Biochemist: How does an antibody grip a surface where greasy leucines lie among charged arginines and polar glutamines? That is the problem posed by this site on a toxin from Serratia.

The target sequence is: MKQTEMPAFRLTPQAQQDLLAIRHFTIEHWGQAQSRRYLEQLREVMQHLADMPEAGKAHFHDLGEEIRSFPYASHRIYYRSRPAGITVLAILHQAMVPHRHLEQQL

The starting antibody Fv is: VH: QVQLVQSGAEVKKPGSSVKVSCKASGYTSDIGILHWVRQAPGQGLEWMGIIQTVLDYDYYNQRFKGRVTITADESTSTAYMELSSLRSEDTAVYYCARTNDNIIVIEYWGQGTLVTVSS VL: DIVMTQTPLSLSVTPGQPASISCRSSQSLLDSNGNNWLHWYLQKPGQSPQLLIYKVSNRYSGVPDRFSGSGSGTDFTLKISRVEAEDVGVYYCMQNLFTPLTFGQGTKLEIK

This is the structural model for those sequences.
């Protein structure tokens, strides 16, 4: 019998775009080796959040679904829970979000 | 201007495995964000899984229950999809498809690889 | 899984006449940034699928302006203002907001 489904993360299109931008920026400013290391660490954090979705800070949510965030280095990972893990909604540079309000207008 | 060239058609027996390759070339030849999609004869399109080389991360449609493995080798600009424990229902054309990095939508498709599973 | 339902499944059109294809998703495809992650593909006979329209209404490079898309949330429409012989094939809507990515059943367009 194959191992039952383990908690995992999934990426929205926005999160995928954010990761490509992070890779481009980190290669340009730090080089490929440091960029790869940083992205590997982001992957590990996202997997940890998939294993323990409650680890991040809860925010006000829309449509009865809770959005959480978790900082890592100069970025903040935004996600919500799934039955078996998380969905990563965005990965934003913290300098880009200093005055941003995560307001969901109902 | 990206081209995806897939390996040739294959005939397989039930219970065996198949590994289809997909080589990227053109203006940008990196694998990037790549999907595998299949189409049974006369049927629609079914998503199988994704590999995202940015994170070296892959995940799959649970319908395949661990029978699919997707890998990529950026040094050769080649991605692979392996489907194990083949059944006659796996007879299909298998496509690799690359996402446009700017709009995050599948843009380029390989020519398809016919895999026929028969006894 | 998000079910994508296309209507009609088959369409026979006189050249020069309009065509309209509906796609309905089982959940909203609108994200918190205001994007609807609904896309349209054409598979011409014997060919791989090709991107026509992304994020509802954006025509892909090289796609004629007789193709247009509209809709939001769960209901989307692809329109062809004047069908031409080269438009024959199977049209698919697709969503990539949720995993697994899912396609509609396809709409076969033929010239009568």
């Amino acid at each position: 019998m194959k191992q039952t489904e383990m908690p995992a993360f999934r990426l929205t299109p926005q999160a995928q775009q954010d990761l490509l931008a992070i890779r481009h920026f980190t290669i340009e400013h730090w080089g490929q080796a440091q960029s790869r290391r940083y992205l590997e660490q982001l992957r590990e954090v996202m997997q940890h959040l998939a294993d323990m979705p409650e680890a991040g800070k809860a925010h006000f949510h829309d449509l009865g679904e809770e959005i959480r965030s978790f900082p890592y280095a100069s970025h903040r990972i935004y996600y919500r829970s799934r039955p078996a893990g998380i969905t990563v909604l965005a990965i934003l540079h913290q300098a880009m979000v200093p005055h941003r309000h995560l307001e969901q207008q109902l | 201007q990206v081209q995806l060239v897939q390996s040739g058609a294959e005939v397989k027996k039930p219970g065996s495995s198949v590994k289809v390759s997909c080589k990227a070339s053109g203006y940008t030849s990196d694998i990037g964000i790549l999907h595998w999609v299949r189409q049974a004869p006369g049927q629609g399109l079914e998503w199988m899984g994704i590999i995202q080389t940015v994170l070296d991360y892959d995940y799959y449609n649970q319908r395949f229950k661990g029978r699919v493995t997707i890998t990529a080798d950026e040094s050769t600009s080649t991605a692979y999809m392996e489907l194990s424990s083949l059944r006659s229902e796996d007879t299909a054309v298998y496509y690799c498809a690359r996402t446009n990095d700017n709009i995050i939508v599948i843009e380029y498709w390989g020519q398809g690889t016919l895999v026929t599973v028969s006894s | 899984d998000i079910v994508m339902t296309q209507t009609p499944l088959s369409l026979s059109v006189t050249p020069g006449q309009p065509a309209s294809i509906s796609c309905r998703s089982s959940q909203s495809l609108l994200d918190s940034n205001g994007n609807n992650w609904l896309h349209w593909y054409l598979q011409k006979p014997g060919q791989s699928p090709q991107l026509l329209i992304y994020k509802v209404s954006n025509r892909y490079s090289g796609v004629p302006d007789r193709f247009s898309g509209s809709g939001s949330g769960t209901d989307f429409t692809l329109k062809i203002s004047r069908v031409e012989a080269e438009d024959v094939g199977v049209y698919y809507c697709m969503q990539n907001l949720f995993t697994p990515l899912t396609f509609g059943q396809g709409t076969k367009l033929e010239i009568k």

Structural biologist: The structures and binding outcomes here are all model predictions, and experiments might show something different. Binder residues carry H: or L: for the heavy or light chain, and target residues have no prefix. Numbering runs sequentially along each chain and follows no antibody scheme.

Biochemist: The starting design is the current lead for round one. Is it true that H:D58T would leave binding unaffected?

Structural biologist: Yes, predicted binding is essentially unaffected. Neither aspartate nor threonine at this CDR-H2 position keeps hold of the target, and the lead stays as it is.

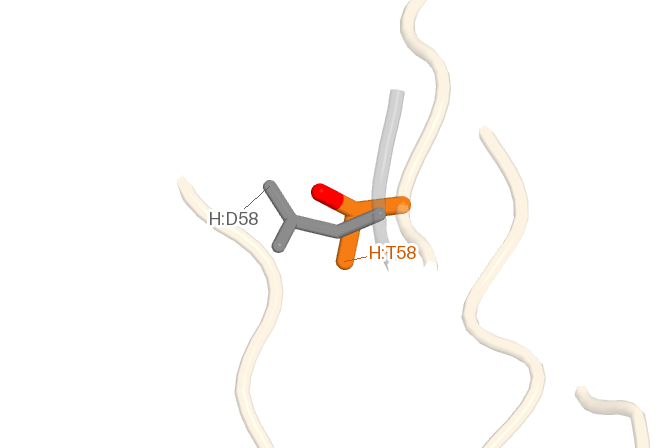
Close-up of H:D58T, with the old side chain gray and the new one orange; target residues, blue in other close-ups, are too distant to be drawn. In every panel, a dashed line is a polar contact in that particular model; only those that persist from model to model count as bonds in the text.

Biochemist: Does the H:Y57L variant bind more tightly or more loosely than the current lead?

Structural biologist: Neither; it is predicted to bind about as well. H:Tyr57 in CDR-H2 rests against Phe9 and hydrogen-bonds to its backbone. Leucine gives up that bond but still meets Phe9 and reaches Arg43, while H:Val54 loses Leu39 and H:Leu55 loses Phe9 and Met46. The new contact may offset those losses. Tyrosine stays.

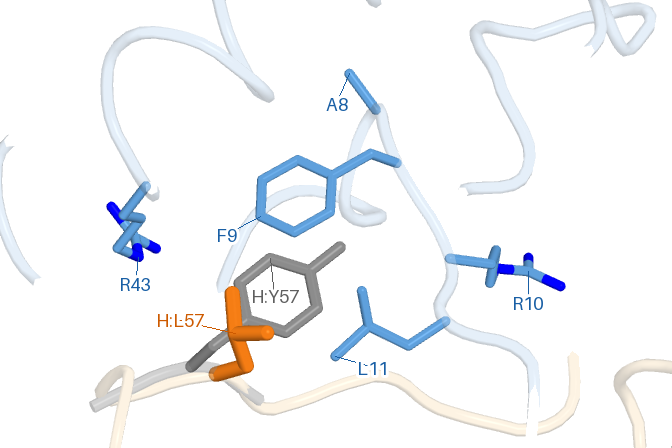
H:Y57L with target residues Ala8, Phe9, Arg10, Leu11 and Arg43.

Biochemist: Is L:W37Y harmful or helpful to the complex?

Structural biologist: Very harmful, in the prediction. The framework residue L:Trp37 lies against Pro13, and proline rings pair well with aromatic faces. Tyrosine's smaller ring may cover it less well, but the variant cannot be placed reliably on the target, so its contacts are unknown. Tryptophan stays.

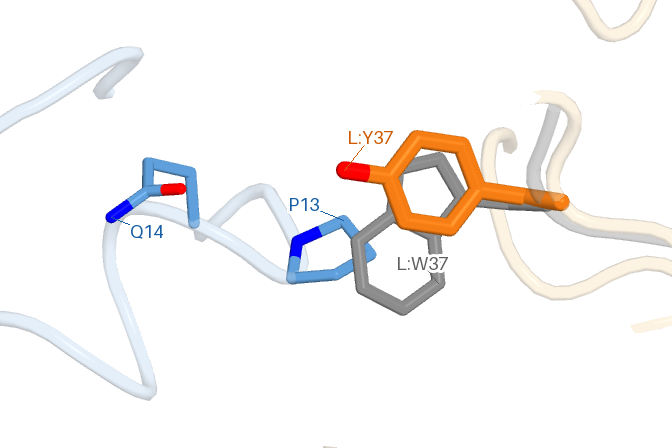
L:W37Y with target residues Pro13 and Gln14.

Biochemist: Which better describes L:F98D, a stronger binder than the current lead or a weaker one?

Structural biologist: A stronger one, as modelled. L:Phe98 in CDR-L3 has no lasting contact with the target, whereas aspartate forms salt bridges with Arg10 and Arg82. Matching those positive charges apparently outweighs the loss of the contact between H:Val54 and Leu39. This variant becomes the current lead.

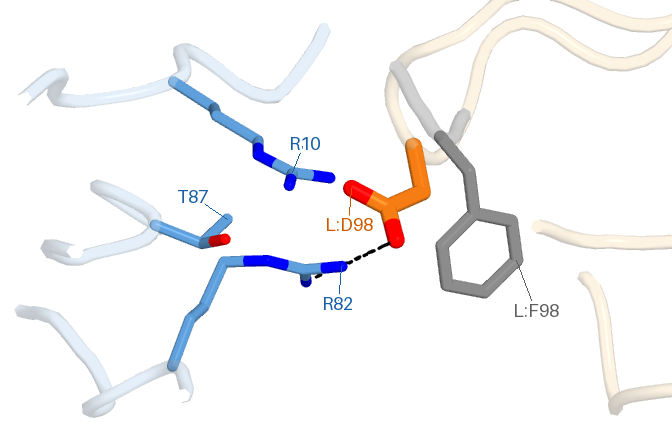
L:F98D with target residues Arg10, Arg82 and Thr87.

Biochemist: Does H:D58R turn that into a better or a worse binder?

Structural biologist: Neither; computed binding stays comparable. Here H:Asp58 lies against Lys2, while arginine only grazes Pro7. Tolerance of a charge reversal suggests that neither contact matters much, and the substitution is set aside.

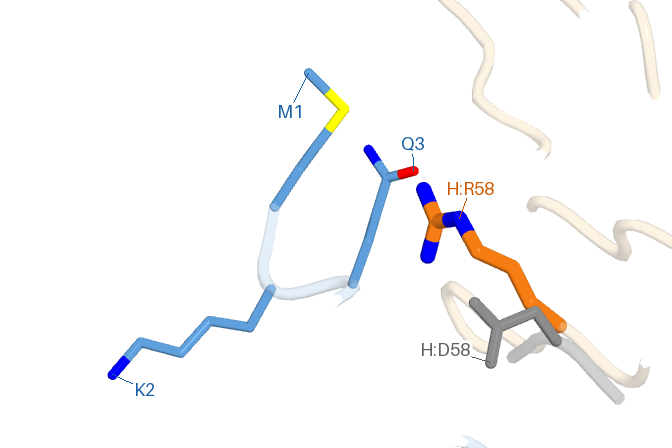
H:D58R with target residues Met1, Lys2 and Gln3.

Biochemist: Would H:V54F leave binding unaffected?

Structural biologist: No, binding is predicted to rise. In the current lead, H:Val54 of CDR-H2 meets only Arg23. Phenylalanine keeps that contact and spreads across Leu19, Leu20 and Leu39, all on helices. The larger ring probably buries a hydrophobic patch that valine is too short to cover. It joins L:F98D in the current lead.

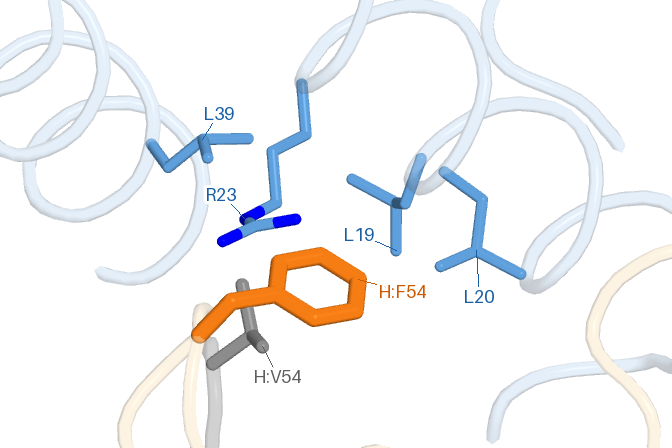
H:V54F with target residues Leu19, Leu20, Arg23 and Leu39.

Biochemist: With L:S32F, is binding tighter or looser?

Structural biologist: Neither; it is expected to be about the same. L:Ser32 in CDR-L1 touches Leu106, and phenylalanine leans on Leu89 instead. Trading one leucine for another seems to bring no net gain, so serine remains.

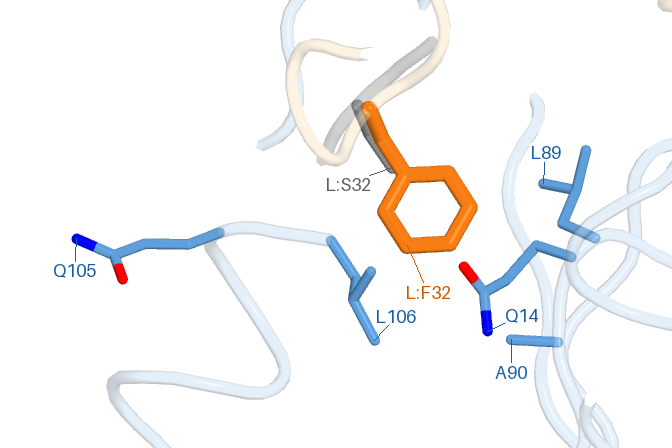
L:S32F with target residues Gln14, Leu89, Ala90, Gln105 and Leu106.

Biochemist: Does H:D56E harm or help the complex?

Structural biologist: Neither; the prediction is roughly neutral. H:Asp56 in CDR-H2 hydrogen-bonds to Arg43 through its own backbone. The longer glutamate lies along Arg43 and forms salt bridges with it and Arg36, but also approaches the negative Glu40. Repulsion and the cost of shedding water may cancel the attraction. The lead keeps aspartate.

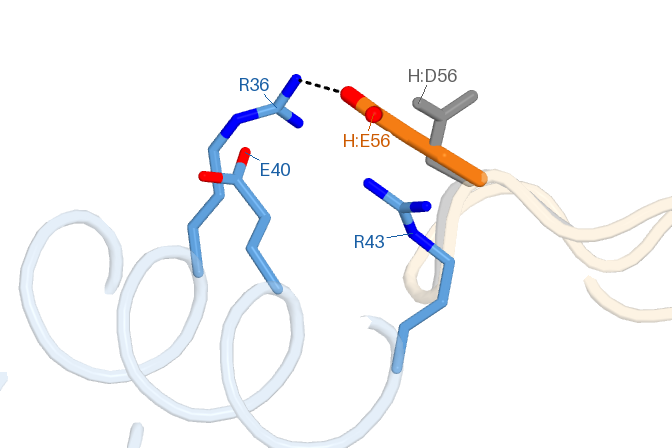
H:D56E with target residues Arg36, Glu40 and Arg43.

Biochemist: Is the L:L97I variant stronger or weaker than the current lead?

Structural biologist: Neither; modelled binding is equivalent. Both isomers only brush Thr12 and Pro13 from CDR-L3. A salt bridge appears elsewhere, between H:Asp30 and Arg23, without evident benefit, and the substitution is not carried forward.

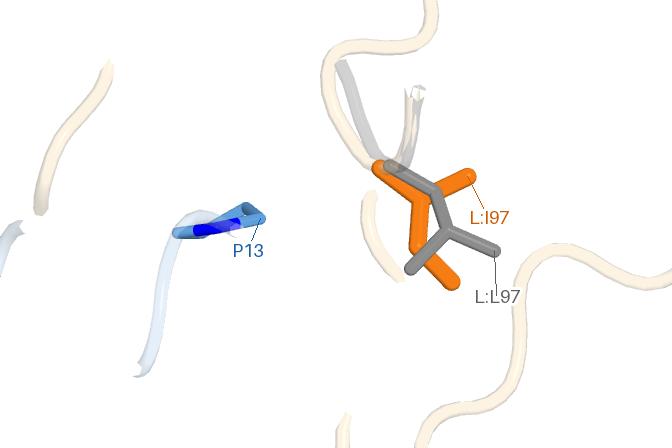
L:L97I with target residue Pro13.

Biochemist: Does L:S32Y make a better binder or a worse one?

Structural biologist: Neither; it is predicted to stay comparable. Tyrosine exchanges serine's contact with Leu106 for Ile67 and Leu89, and adds a hydrogen bond to Arg80. The contacts do not explain why this brings no gain. The lead is unchanged.

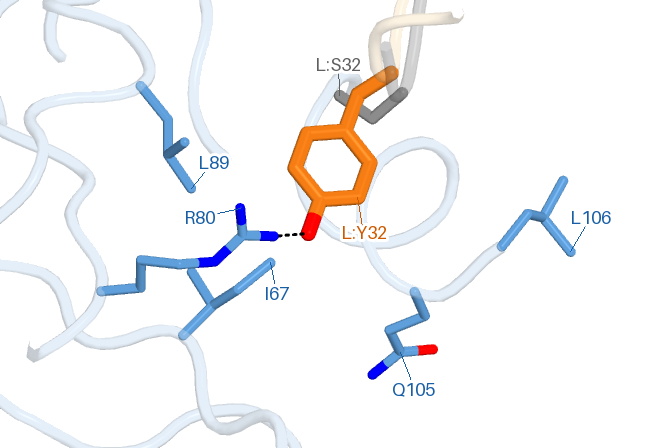
L:S32Y with target residues Ile67, Arg80, Leu89, Gln105 and Leu106.

Biochemist: Is it true that H:D58P would leave binding as it is?

Structural biologist: Yes, essentially, by the prediction. Neither residue engages the target consistently here. Arg43 shifts its contact from H:Leu55 to H:Tyr57, which lets go of Leu11, and H:Asp30 pairs with Arg23. The loop seems to accommodate proline's rigidity, but aspartate stays.

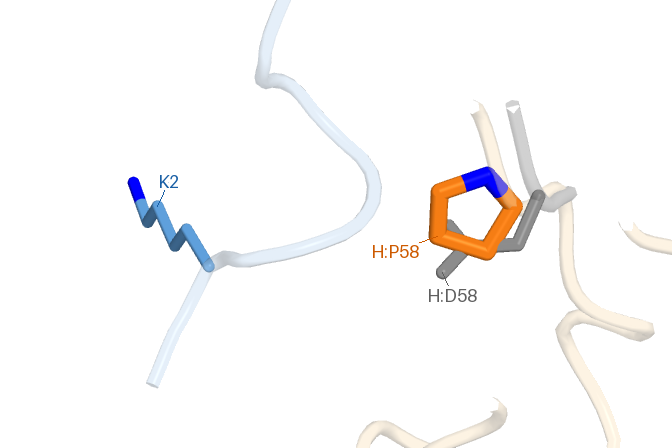
H:D58P with target residue Lys2.

Biochemist: Does the H:F54Q variant bind more tightly or more loosely than the current lead?

Structural biologist: More loosely, as computed. Glutamine retains Arg23 but loses the ring's contacts with Leu19, Leu20 and Leu39, and H:Leu55 slips off Arg43. A polar amide is a poor partner for leucines, which supports the idea that this position needs hydrophobic bulk. Phenylalanine is retained.

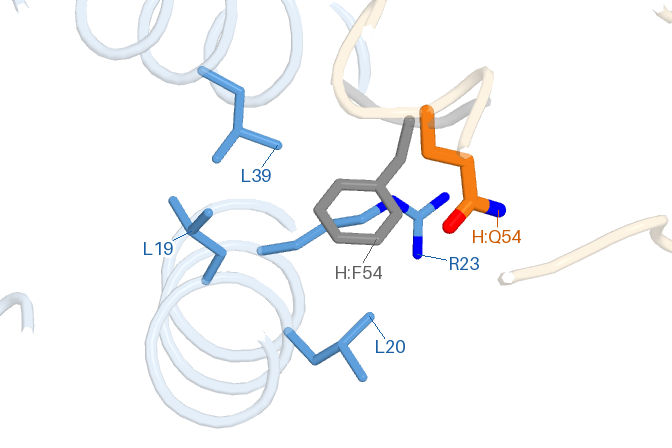
H:F54Q with target residues Leu19, Leu20, Arg23 and Leu39.

Biochemist: Is H:N102L harmful or helpful?

Structural biologist: Neither; its predicted effect is roughly neutral. H:Asn102 in CDR-H3 uses its backbone to hydrogen-bond to Gln17, and leucine does the same, so the side chain probably contributes little. Asparagine remains.

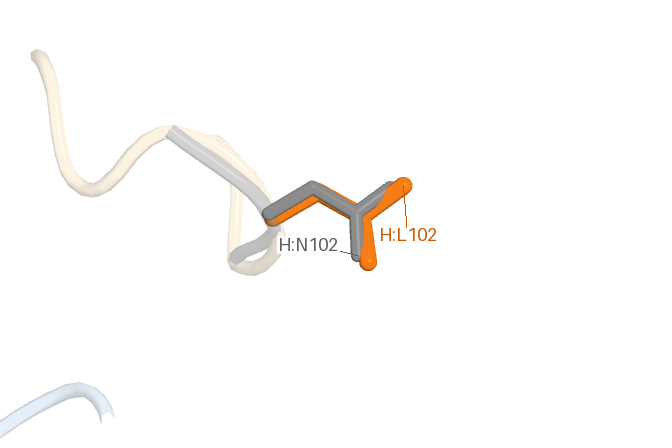
H:N102L, with no target residue near enough to be drawn.

Biochemist: Which describes L:S32R, a stronger binder or a weaker one?

Structural biologist: Neither; expected binding is equivalent. Arginine keeps serine's contact with Leu106, hydrogen-bonds to that residue's backbone, touches Gln105 and forms a salt bridge with Asp62. It also comes near the positive Arg80. That repulsion, plus the cost of ordering a flexible side chain, may consume the gain. Serine stays.

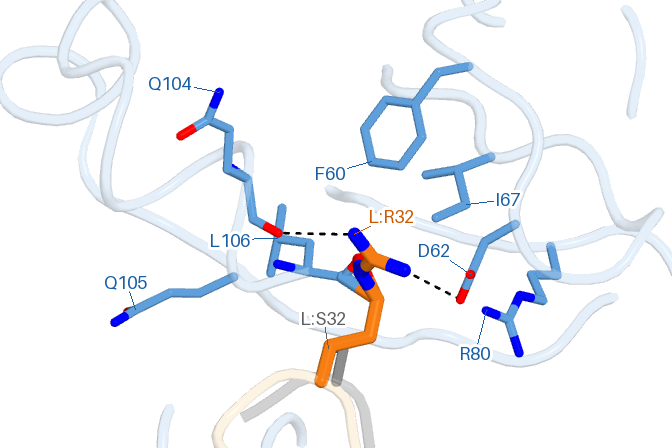
L:S32R with target residues including Asp62, Arg80, Gln105 and Leu106.

Biochemist: On the current lead, which carries L:F98D and H:V54F, does H:D58T give a better or a worse binder?

Structural biologist: Neither; predicted binding stays comparable, as in round one. Both side chains again lack a stable partner on the target, and the lead does not change.

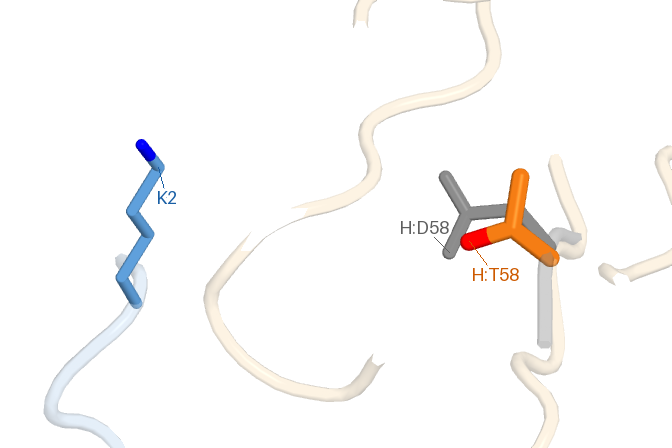
H:D58T with target residue Lys2.

Biochemist: Would binding be unaffected by H:N102F?

Structural biologist: Yes, essentially unaffected in the model. The bond from the binder's backbone to Gln17 survives with phenylalanine, as it does with leucine, and the ring finds no contact of its own. The lead keeps asparagine.

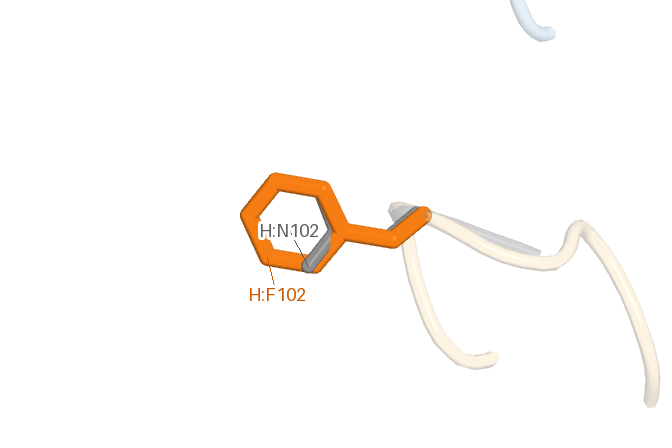
H:N102F, with no target residue close enough to appear.

Biochemist: Does H:Y57I tighten or loosen binding?

Structural biologist: It loosens predicted binding. Isoleucine still touches Phe9 but loses tyrosine's hydrogen bond to that backbone and its contact with Leu11. H:Tyr59 takes over the backbone bond while giving up its contact with Ala8 and its hydrogen bond to Arg10. L:Thr99 gains a hydrogen bond to Arg10, and H:Leu55 loses Arg43.

Leucine also lacks the Phe9 bond in round two and is tolerated, so that loss alone is an unlikely explanation. Isoleucine's branching near the backbone may fit less well, although the two substitutions are made on different leads. Tyrosine stays.

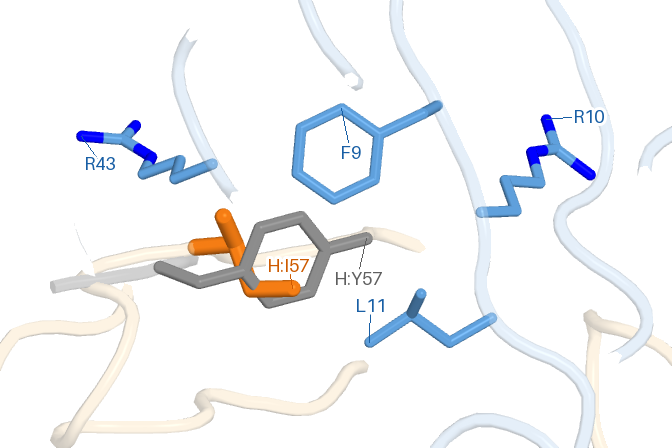
H:Y57I with target residues Phe9, Arg10, Leu11 and Arg43.

Biochemist: Is H:Q52I harmful or helpful to the complex?

Structural biologist: Helpful, according to the prediction. H:Gln52 in CDR-H2 only skims Leu11, Gln16 and Leu19, and isoleucine likewise just skims Leu11 and Gln16, so the contacts do not explain the gain. A nonpolar side chain might suit these leucine-rich surroundings or steady the loop. This variant becomes the current lead.

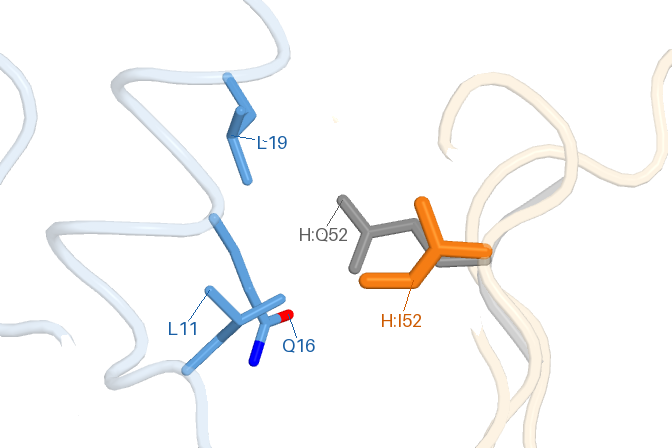
H:Q52I with target residues Leu11, Gln16 and Leu19.

Biochemist: Which design is best overall?

Structural biologist: The one combining L:F98D, H:V54F and H:Q52I. It is predicted to bind far better than the starting design, and its interface is modelled with confidence.

Its sequence is: VH: QVQLVQSGAEVKKPGSSVKVSCKASGYTSDIGILHWVRQAPGQGLEWMGIIITFLDYDYYNQRFKGRVTITADESTSTAYMELSSLRSEDTAVYYCARTNDNIIVIEYWGQGTLVTVSS VL: DIVMTQTPLSLSVTPGQPASISCRSSQSLLDSNGNNWLHWYLQKPGQSPQLLIYKVSNRYSGVPDRFSGSGSGTDFTLKISRVEAEDVGVYYCMQNLDTPLTFGQGTKLEIK

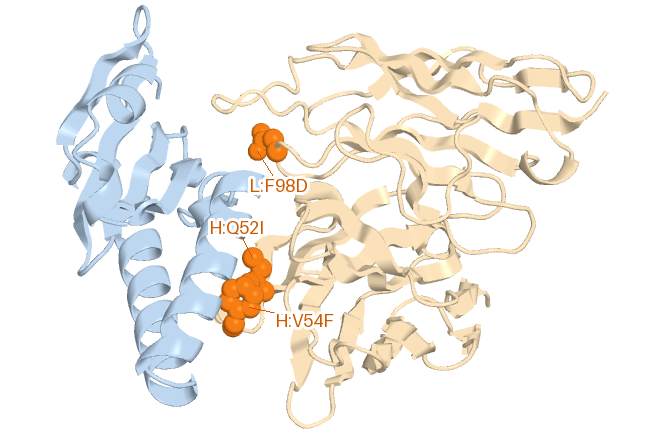
The whole final complex, with the target pale blue, the binder pale orange and the side chains from H:Q52I, H:V54F and L:F98D as orange spheres.

Biochemist: What does this target want from a binder?

Structural biologist: The predictions favor hydrophobic cover for its helices. In the final design, the large ring of H:Phe54 lies over Leu19, Leu20 and Arg23, while H:Leu55 meets Leu19, Leu39, Arg43 and Met46, with the nonpolar H:Ile52 nearby. They also favor a carboxylate at L:Asp98 facing Arg10, and the broad ring of L:Trp37 against Pro13. H:Tyr57 and H:Tyr59 line the strand from Ala8 to Leu11. H:Asp30 pairs with Arg23 and H:Ile104 sits against Pro13, Gln16 and Gln17, though no round tests alternatives to either, or to H:Leu55 and H:Tyr59.

The predictions argue most strongly against replacing L:Trp37 with tyrosine, and also against a small or polar residue in place of H:Phe54, or isoleucine in place of H:Tyr57. They show little to gain from the substitutions tried at H:Asp58, H:Asn102, L:Ser32 and L:Leu97, or from new salt bridges that also bring like charges together, as with H:D56E and L:S32R.